Side-chain swaps in a minibinder against Lactococcus lactis dephospho-CoA kinase

Target, dephospho-CoA kinase from L. lactis subsp. lactis: MVIGLTGGIASGKSTVVDFLISEGYQVIDADKVVRQLQEPGGKLYKAIVETYGLDFIADNGQLNREKLGALVFSDSKEREKLSNLQDEIIRTELYDRRDDLLKKMTDKSVSKNFDSKSQGKNLSVNKPIFMDIPLLIEYNYTGFDEIWLVSLPEKIQLERLMARNKFTEEEAKKRISSQMPLSEKQKVADVILDNFGTIEALKKQIQRELARIEEQK

Starting minibinder, 88 residues: GELSERELHDRNMAYVYAQMDSLAEEYQALAGELQRLESAGASSPADRELMRRLRREMRILAYRVFVLLAFGGPARMLEAEQEVLAED

In silico complex, binder last:
Amino acid sequence: MVIGLTGGIASGKSTVVDFLISEGYQVIDADKVVRQLQEPGGKLYKAIVETYGLDFIADNGQLNREKLGALVFSDSKEREKLSNLQDEIIRTELYDRRDDLLKKMTDKSVSKNFDSKSQGKNLSVNKPIFMDIPLLIEYNYTGFDEIWLVSLPEKIQLERLMARNKFTEEEAKKRISSQMPLSEKQKVADVILDNFGTIEALKKQIQRELARIEEQK
Amino acid sequence: GELSERELHDRNMAYVYAQMDSLAEEYQALAGELQRLESAGASSPADRELMRRLRREMRILAYRVFVLLAFGGPARMLEAEQEVLAED
């Protein structure tokens, strides 16, 4: 079972991810995967160097993020070219990691039958894996049994951005308004995790949904 | 009855493209201001500070659009902005 996990800016999705990991669930972190692909020797790094050359490598050997970003401001064709190049590599990597993880969980289930006393939980059969993908809906990611949305009212997002990221009200409003509206994301999500209250209230919601999935055996 | 799969795809991506267009518009406005200062030979301490601030803001915009081009989300965009600010 594969669950896509998403949320808006300052929604508290990292709290959900941390809790899932602490409970023994596997979480594929899309932002971390992309970072790894962009490091020297990674698939994105190599593809960008092959396409654009060493002029787009910074003095420290990393991708020159400023130069690559500035390139697409001057030419819409370069925007499409770079976006399409990265889209294929990123999607393939995420789906490969999903498939590898599912295979390993299935193989562990067979290995546990090797343990003659095992009547315990078959973790690989009903235990979901999570794919934490920011902008999951906007980027049209698919292949999930369920989509879980970490939801936070825009007023609370604004307060968090101002308090934690030191944004002015206008700066915070600009970043919130650039997202797909929460109401549109809610139409797509199968489960809405409300992060309006306490961390303990959020954990109880997660536990309830995990229990629901376990009962569907 | 509803939108086709392609039409839904395009509608969803439009939010991303609108973000990129907004970043590009802001970048071009800052670049225009910087160019006017350079063409005028601006060199006072106040002019140099303004030009440094404009360049820093332009770097933030470039890093943020690079995050979108790499299919990144809000957390990566906030990190990119903090990285540029920390260089000072």
């Amino acid at each position: 079972m594969v669950i896509g996990l998403t949320g808006g800016i300052a929604s508290g999705k990292s709290t959900v991810v941390d809790f899932l990991i602490s409970e023994g669930y596997q979480v594929i972190d899309a932002d971390k995967v992309v970072r790894q692909l962009q490091e020297p020797g990674g698939k994105l790094y190599k593809a960008i160097v092959e396409t654009y050359g060493l002029d787009f490598i910074a003095d420290n050997g990393q991708l020159n993020r400023e130069k690559l970003g500035a390139l697409v401001f001057s030419d819409s064709k370069e925007r499409e070219k770079l976006s399409n190049l990265q889209d294929e590599i990123i999607r393939t990597e995420l789906y490969d990691r999903r498939d590898d993880l599912l295979k390993k969980m299935t193989d562990k289930s067979v290995s546990k039958n090797f343990d003659s006393k095992s009547q315990g939980k078959n973790l690989s059969v009903n235990k979901p894996i999570f794919m934490d993908i920011p902008l999951l809906i906007e980027y049209n990611y698919t292949g999930f049994d369920e989509i879980w949305l970490v939801s936070l009212p825009e007023k609370i997002q604004l307060e968090r951005l101002m308090a934690r990221n030191k944004f002015t009200e206008e700066e915070a409003k600009k970043r919130i308004s650039s997202q797909m509206p929460l109401s549109e994301k809610q139409k797509v999500a199968d489960v809405i995790l409300d992060n309006f209250g306490t961390i303990e209230a959020l954990k109880k919601q997660i536990q309830r949904e995990l229990a629901r999935i376990e009962e569907q055996k | 009855g509803e939108l086709s799969e392609r039409e839904l795809h395009d509608r969803n991506m439009a939010y991303v493209y609108a973000q990129m267009d907004s970043l590009a518009e802001e970048y071009q406005a800052l670049a225009g201001e910087l160019q006017r200062l350079e063409s005028a030979g601006a060199s006072s301490p106040a002019d140099r500070e303004l030009m440094r601030r404009l360049r820093r803001e332009m770097r933030i915009l470039a890093y943020r659009v690079f995050v979108l081009l790499a299919f990144g989300g809000p957390a990566r965009m906030l990190e990119a902005e903090q990285e540029v600010l920390a260089e000072d």

The binder met the target with three helices. Helix 1 ran past target residues I137 to N140 and S178 to P181, then reached F73. Helix 2 lay against the target helix spanning R65 to F73, and the loop after it faced target D87, I90 and Y139. Helix 3 touched target I9 and F167 and a charged surface that included D31, R35 and R175.

All structures and binding effects described here were predicted by computation, and none was measured. Each variant was made from the running best and compared with it, beginning with the starting design.

1. L69S in helix 2 and L78S in helix 3 were together predicted to be very harmful. Binder L69 had rested against target V72 and R79, and L78 against target I9, N165 and F167. S69 hydrogen-bonded to target Q86 and, through its backbone, Y139, while S78 only grazed target R35. The binder shifted. Lost nonpolar bulk was a likely cause, though neither swap could be blamed alone.

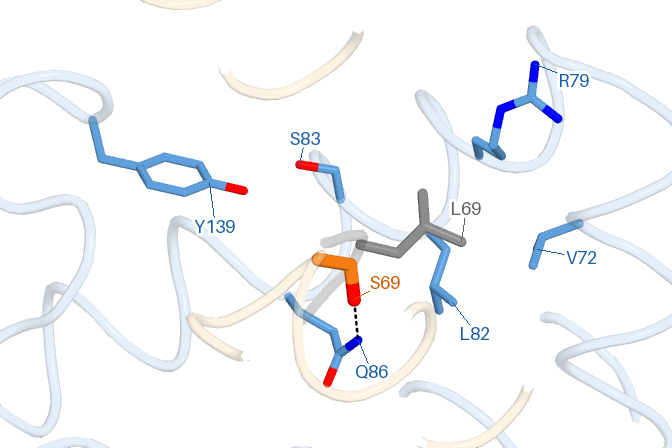
L69S near target V72, R79, Q86 and Y139, with the old side chain gray, the new one orange and target residues blue. These views use one predicted model apiece and draw its polar contacts as dashes; some don't hold up in repeat predictions, and the text doesn't count them.

2. Pairing Q19N in helix 1 with A70Q in helix 2 left the score about level. Binder N19 kept the hydrogen bond to the backbone of target S178. Binder A70 had hardly reached the target, whereas Q70 lay against V34 and I90 and hydrogen-bonded to Q38 and Q86. Losses nearby, including the backbone bond from binder L69 to target Q86, may have offset this. Neither swap was kept.

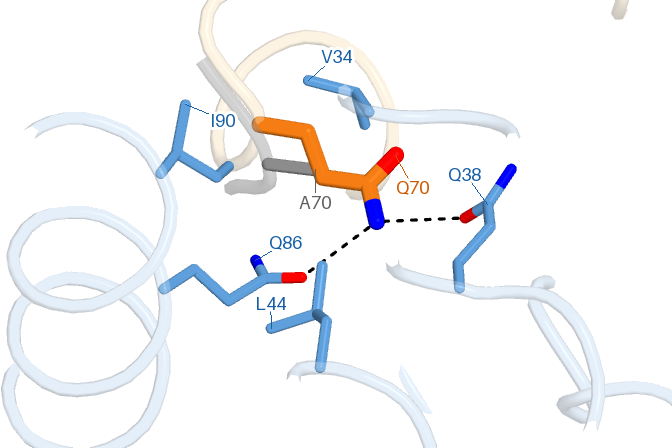
A70Q among target V34, Q38, Q86 and I90.

3. The variant carrying A70H and, in helix 3, R76I was far inferior by the score. Binder H70 touched target L82 and hydrogen-bonded to Q86. Binder I76 leaned on target R35, giving up the arginine's contact with D31 and hydrogen bond to Q38. A rigid ring at 70 or a nonpolar group among charges at 76 could have fitted poorly, but the two effects were not separated.

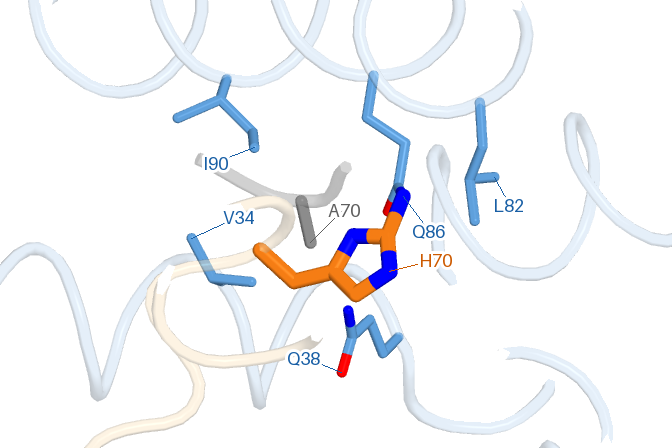
A70H beside target Q38, L82, Q86 and I90.

4. With F66W and L68S, both in helix 2, the binder was predicted to bind much more weakly. W66 kept the phenylalanine's contacts with target Q38, R65 and L68 and added I48 and L63. The binder's own L68 had brushed target L135 and Y139, while serine found no stable partner. The binder moved, perhaps crowded by the larger ring or less well supported without the leucine.

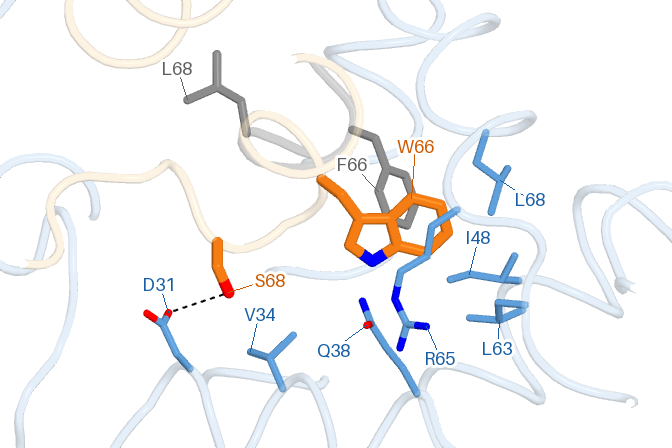
F66W and L68S, with target Q38, I48, L63, R65 and L68.

5. M20Y, in helix 1, was predicted to be harmless but no improvement. The methionine had touched target R79. Tyrosine kept that contact, reached target F73 and hydrogen-bonded to the backbone of V72. The salt bridge from binder D21 to target R79 disappeared, possibly cancelling the gain, and the starting design remained the running best.

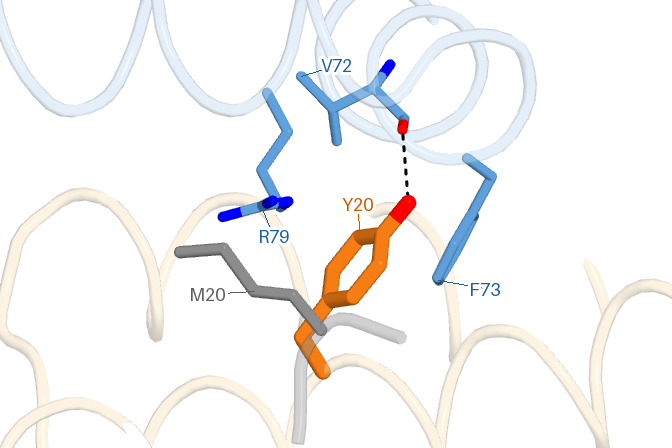
M20Y next to target V72, F73 and R79.

6. P74F, early in helix 3, was far inferior by the score. The proline had sat against target I9. The variant could not be placed reliably on the target, so there were no new contacts to interpret. Proline is compact and restricts the backbone, and phenylalanine may have been too bulky or may have unsettled the start of the helix.

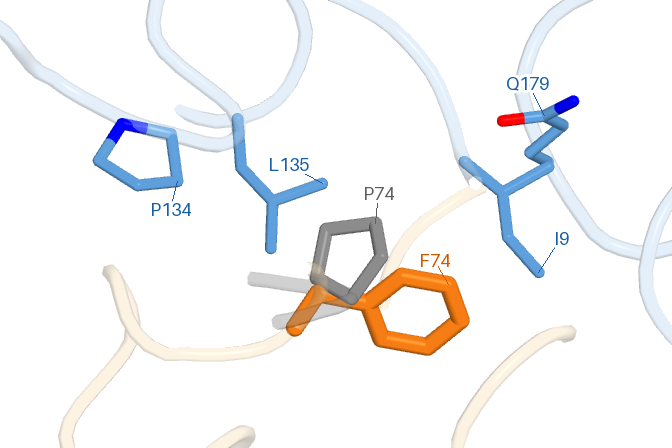
P74F with target I9, P134, L135 and Q179.

7. The loop swap F71N was predicted to be helpful, and this variant became the running best. Phenylalanine had lain against target D87, I90 and Y139 without hydrogen bonding. Asparagine still touched I90 and Y139, and it formed hydrogen bonds to target D87, Y139 and Y141. A site lined by a carboxylate and tyrosine hydroxyls probably suited a side chain that could pair with them.

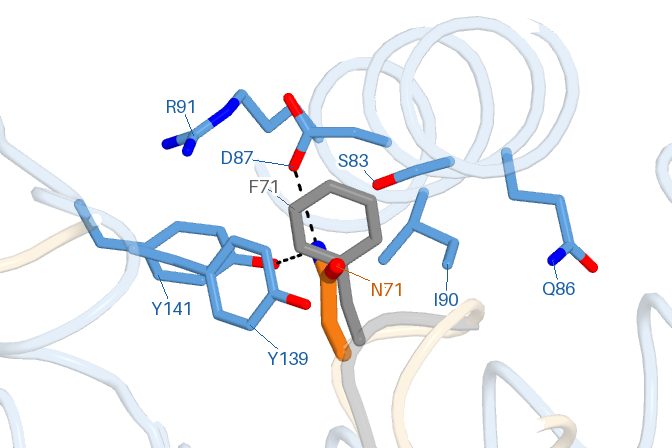
F71N among target D87, I90, Y139 and Y141.

8. Y63D, in helix 2, gave a binder predicted to bind more weakly. The tyrosine had covered target R65 and E66. Aspartate formed salt bridges with target R35 and R65, but the binder repositioned, and its H9 and N12 lost their hydrogen bonds to target N140. The new charge pairs apparently did not repay the loss of the ring and the disturbance to helix 1.

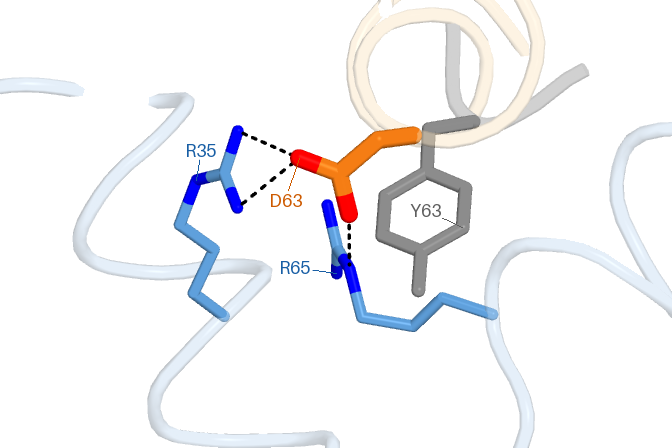
Y63D near target R35 and R65, with the old binder laid onto the new pose.

9. M20Y combined with N71H was superior by the score, and both swaps were carried forward. Binder Y20 again added contact with target F73 and a hydrogen bond to the V72 backbone. Binder H71 kept the hydrogen bonds to target D87 and Y141 and lost the one to Y139, but fitted against a broader surface that included R91. M20Y alone had been neutral, which pointed toward the histidine. That test had phenylalanine at 71, however, so a joint effect remained possible.

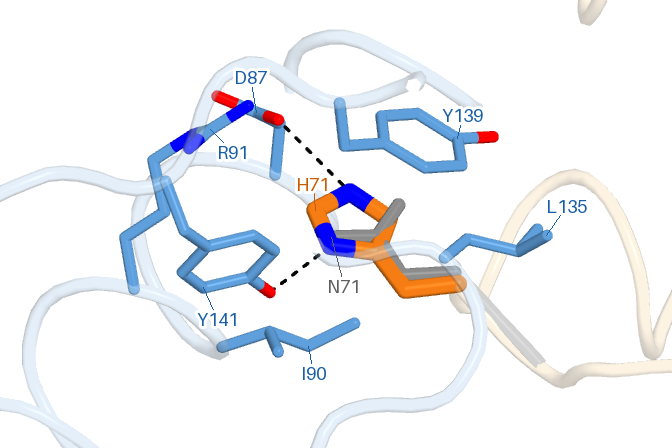
N71H among target D87, I90, R91, Y139 and Y141.

10. With F66M in helix 2, the binder was predicted to bind more tightly, and it became the running best. Methionine retained contact with target R65 and L68, left Q38, and reached G69 and L82. A flexible nonpolar chain may have followed this surface better than a rigid ring. Binder Q19 also regained its hydrogen bond to target S178, so the benefit need not have been wholly local.

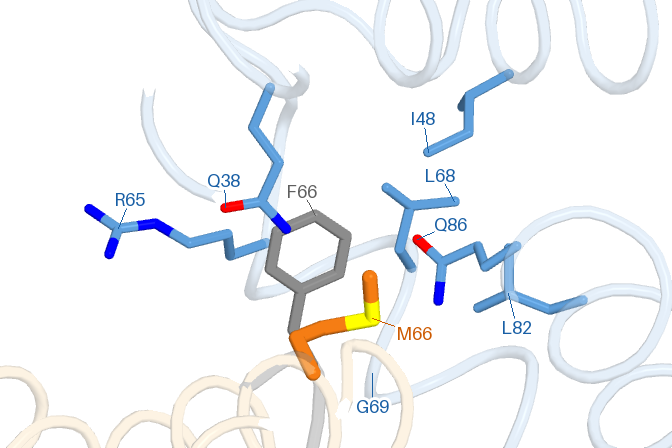
F66M with target Q38, R65, L68, G69 and L82.

11. H71Q made little difference to the score, and histidine stayed in the loop. Glutamine preserved the hydrogen bonds to target D87 and Y141 and the contacts with I90 and Y139, though it no longer touched R91. This suggested that a polar group with enough reach mattered more than the ring itself.

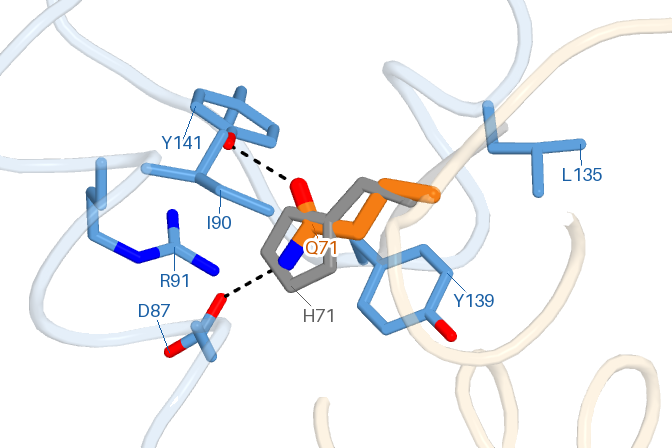
H71Q facing target D87, I90, Y139 and Y141.

12. R76H, in helix 3, was predicted to be harmless, with no gain to carry forward. The arginine had touched target D31 while sitting near the like charge of target R35. Histidine contacted both without that repulsion, which therefore seemed to have cost little.

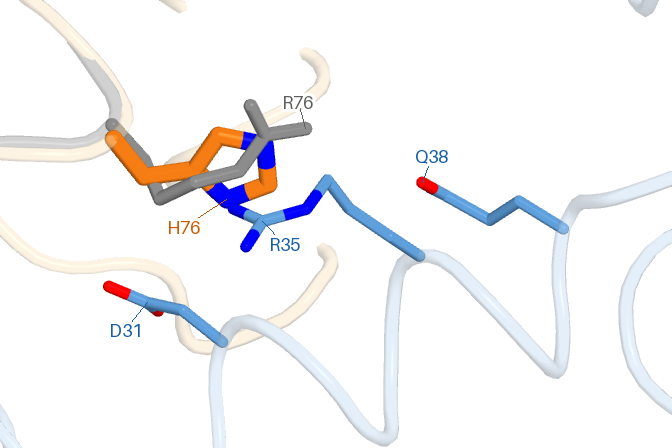
R76H beside target D31, R35 and Q38.

13. The helix 1 swap H9R scored about the same as the running best and was not retained. Both residues lay against target N140 and hydrogen-bonded to it through the binder's backbone. Such a bond needs no particular side chain, which may explain the tolerance.

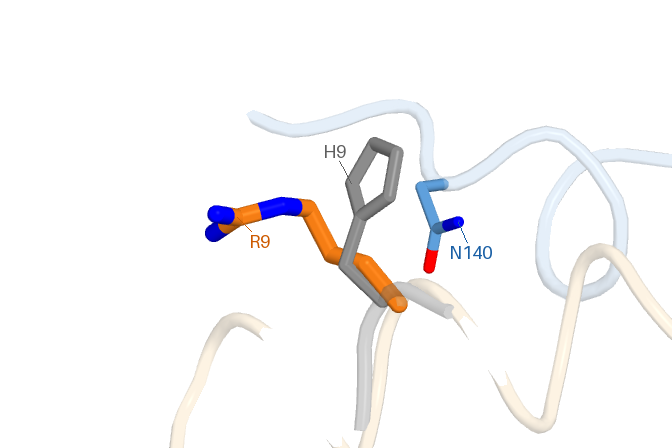
H9R next to target N140.

14. R76Q left predicted binding essentially unchanged, and arginine was kept. Glutamine held the contact with target D31 and removed the positive charge near target R35. Binder E79 now sat close to the negative D31, so one unfavorable pairing may have replaced another, or the position may simply have mattered little.

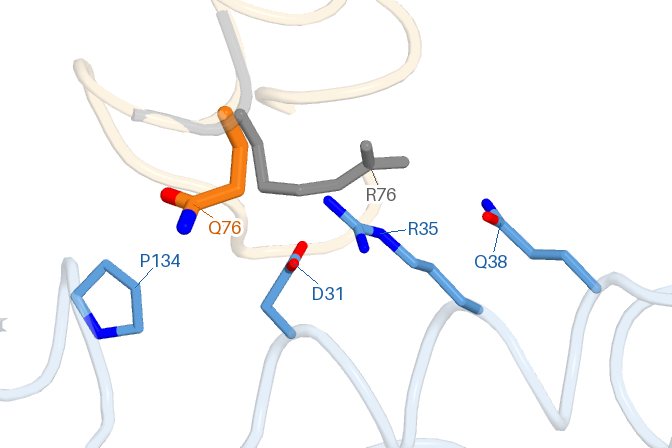
R76Q with target D31, R35, Q38 and P134.

15. M13F, in helix 1, was neither superior nor inferior by the score and was set aside. Like methionine, phenylalanine rested on target Y139. Its backbone gained a hydrogen bond with that of target E138, while binder N12 lost some contact with target N140. Either nonpolar side chain appeared adequate here.

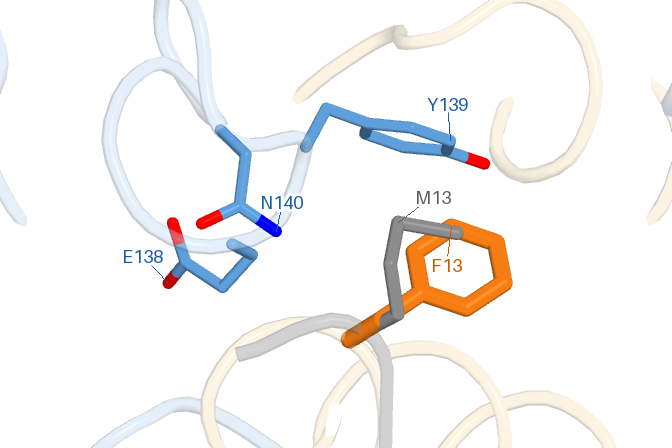
M13F near target E138, Y139 and N140.

16. Q19L, also in helix 1, was predicted to be strongly harmful. Leucine still touched target S178 but could not hydrogen-bond to its backbone. Farther away, the salt bridges from binder R59 to target E66 and from binder E83 to target R65 were lost. Covering a polar backbone group with a nonpolar side chain may have been costly. The missing hydrogen bond alone did not explain the drop, since variant 11 had lost it without penalty.

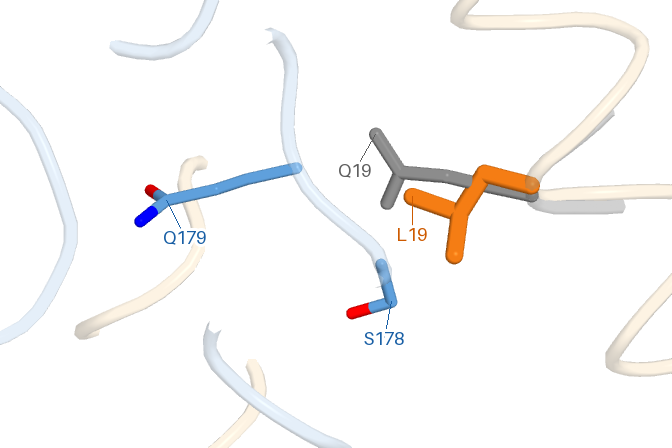
Q19L beside target S178 and Q179.

17. With R76W, the binder was predicted to bind about as tightly as the running best, which stayed in place. Tryptophan spread beyond the arginine's contact with target D31 to cover V34, R35 and Q38. Meanwhile binder Q19 lost its bond to target S178, and binder V65 its contact with target G69. The larger footprint at 76 brought no net advantage.

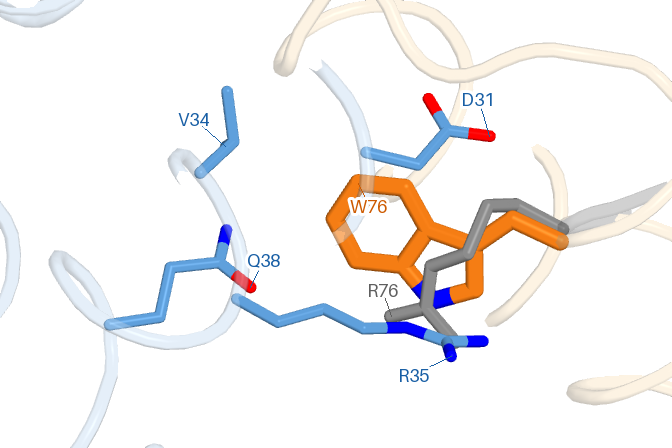
R76W against target D31, V34, R35 and Q38.

The best design overall was variant 10, which differed from the start by M20Y, F66M and F71H and was far superior to it by the score.

Its sequence: GELSERELHDRNMAYVYAQYDSLAEEYQALAGELQRLESAGASSPADRELMRRLRREMRILAYRVMVLLAHGGPARMLEAEQEVLAED

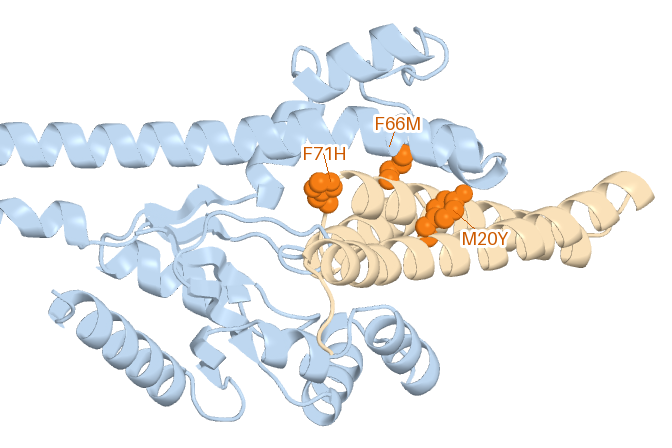
The whole final complex, with the target pale blue, the binder pale orange and the side chains that differ from the start as orange spheres.

The predictions favored a binder with a nonpolar center and well-placed polar groups around it. In the final model, binder Y20, L23, A24, Y27, L61 and V65 surrounded target F73, while binder N12, M13, Y15 and V16 met the target loops around Y139 and M180. Most of these positions were never varied, so their roles rested on the modelled structure alone.

The clearest preferences were at binder positions 71 and 66. Position 71 favored a side chain able to hydrogen-bond to target D87 and Y141 while lying against I90 and Y139: asparagine outscored phenylalanine, and in later designs histidine and glutamine served about equally. Position 66 favored flexible methionine over phenylalanine against target L68, G69 and L82. Binder position 19 appeared to want an amide beside target S178. Positions 9 and 13 each tolerated the swap tried, and 76 accepted histidine, glutamine or tryptophan without gain.

The predictions argued against leucine at binder position 19, aspartate in place of Y63 and phenylalanine in place of P74. They also disfavored L69S with L78S, A70H with R76I, and F66W with L68S, although only as pairs. Every variant in which the binder visibly shifted on the target scored worse, even when it gained hydrogen bonds or salt bridges.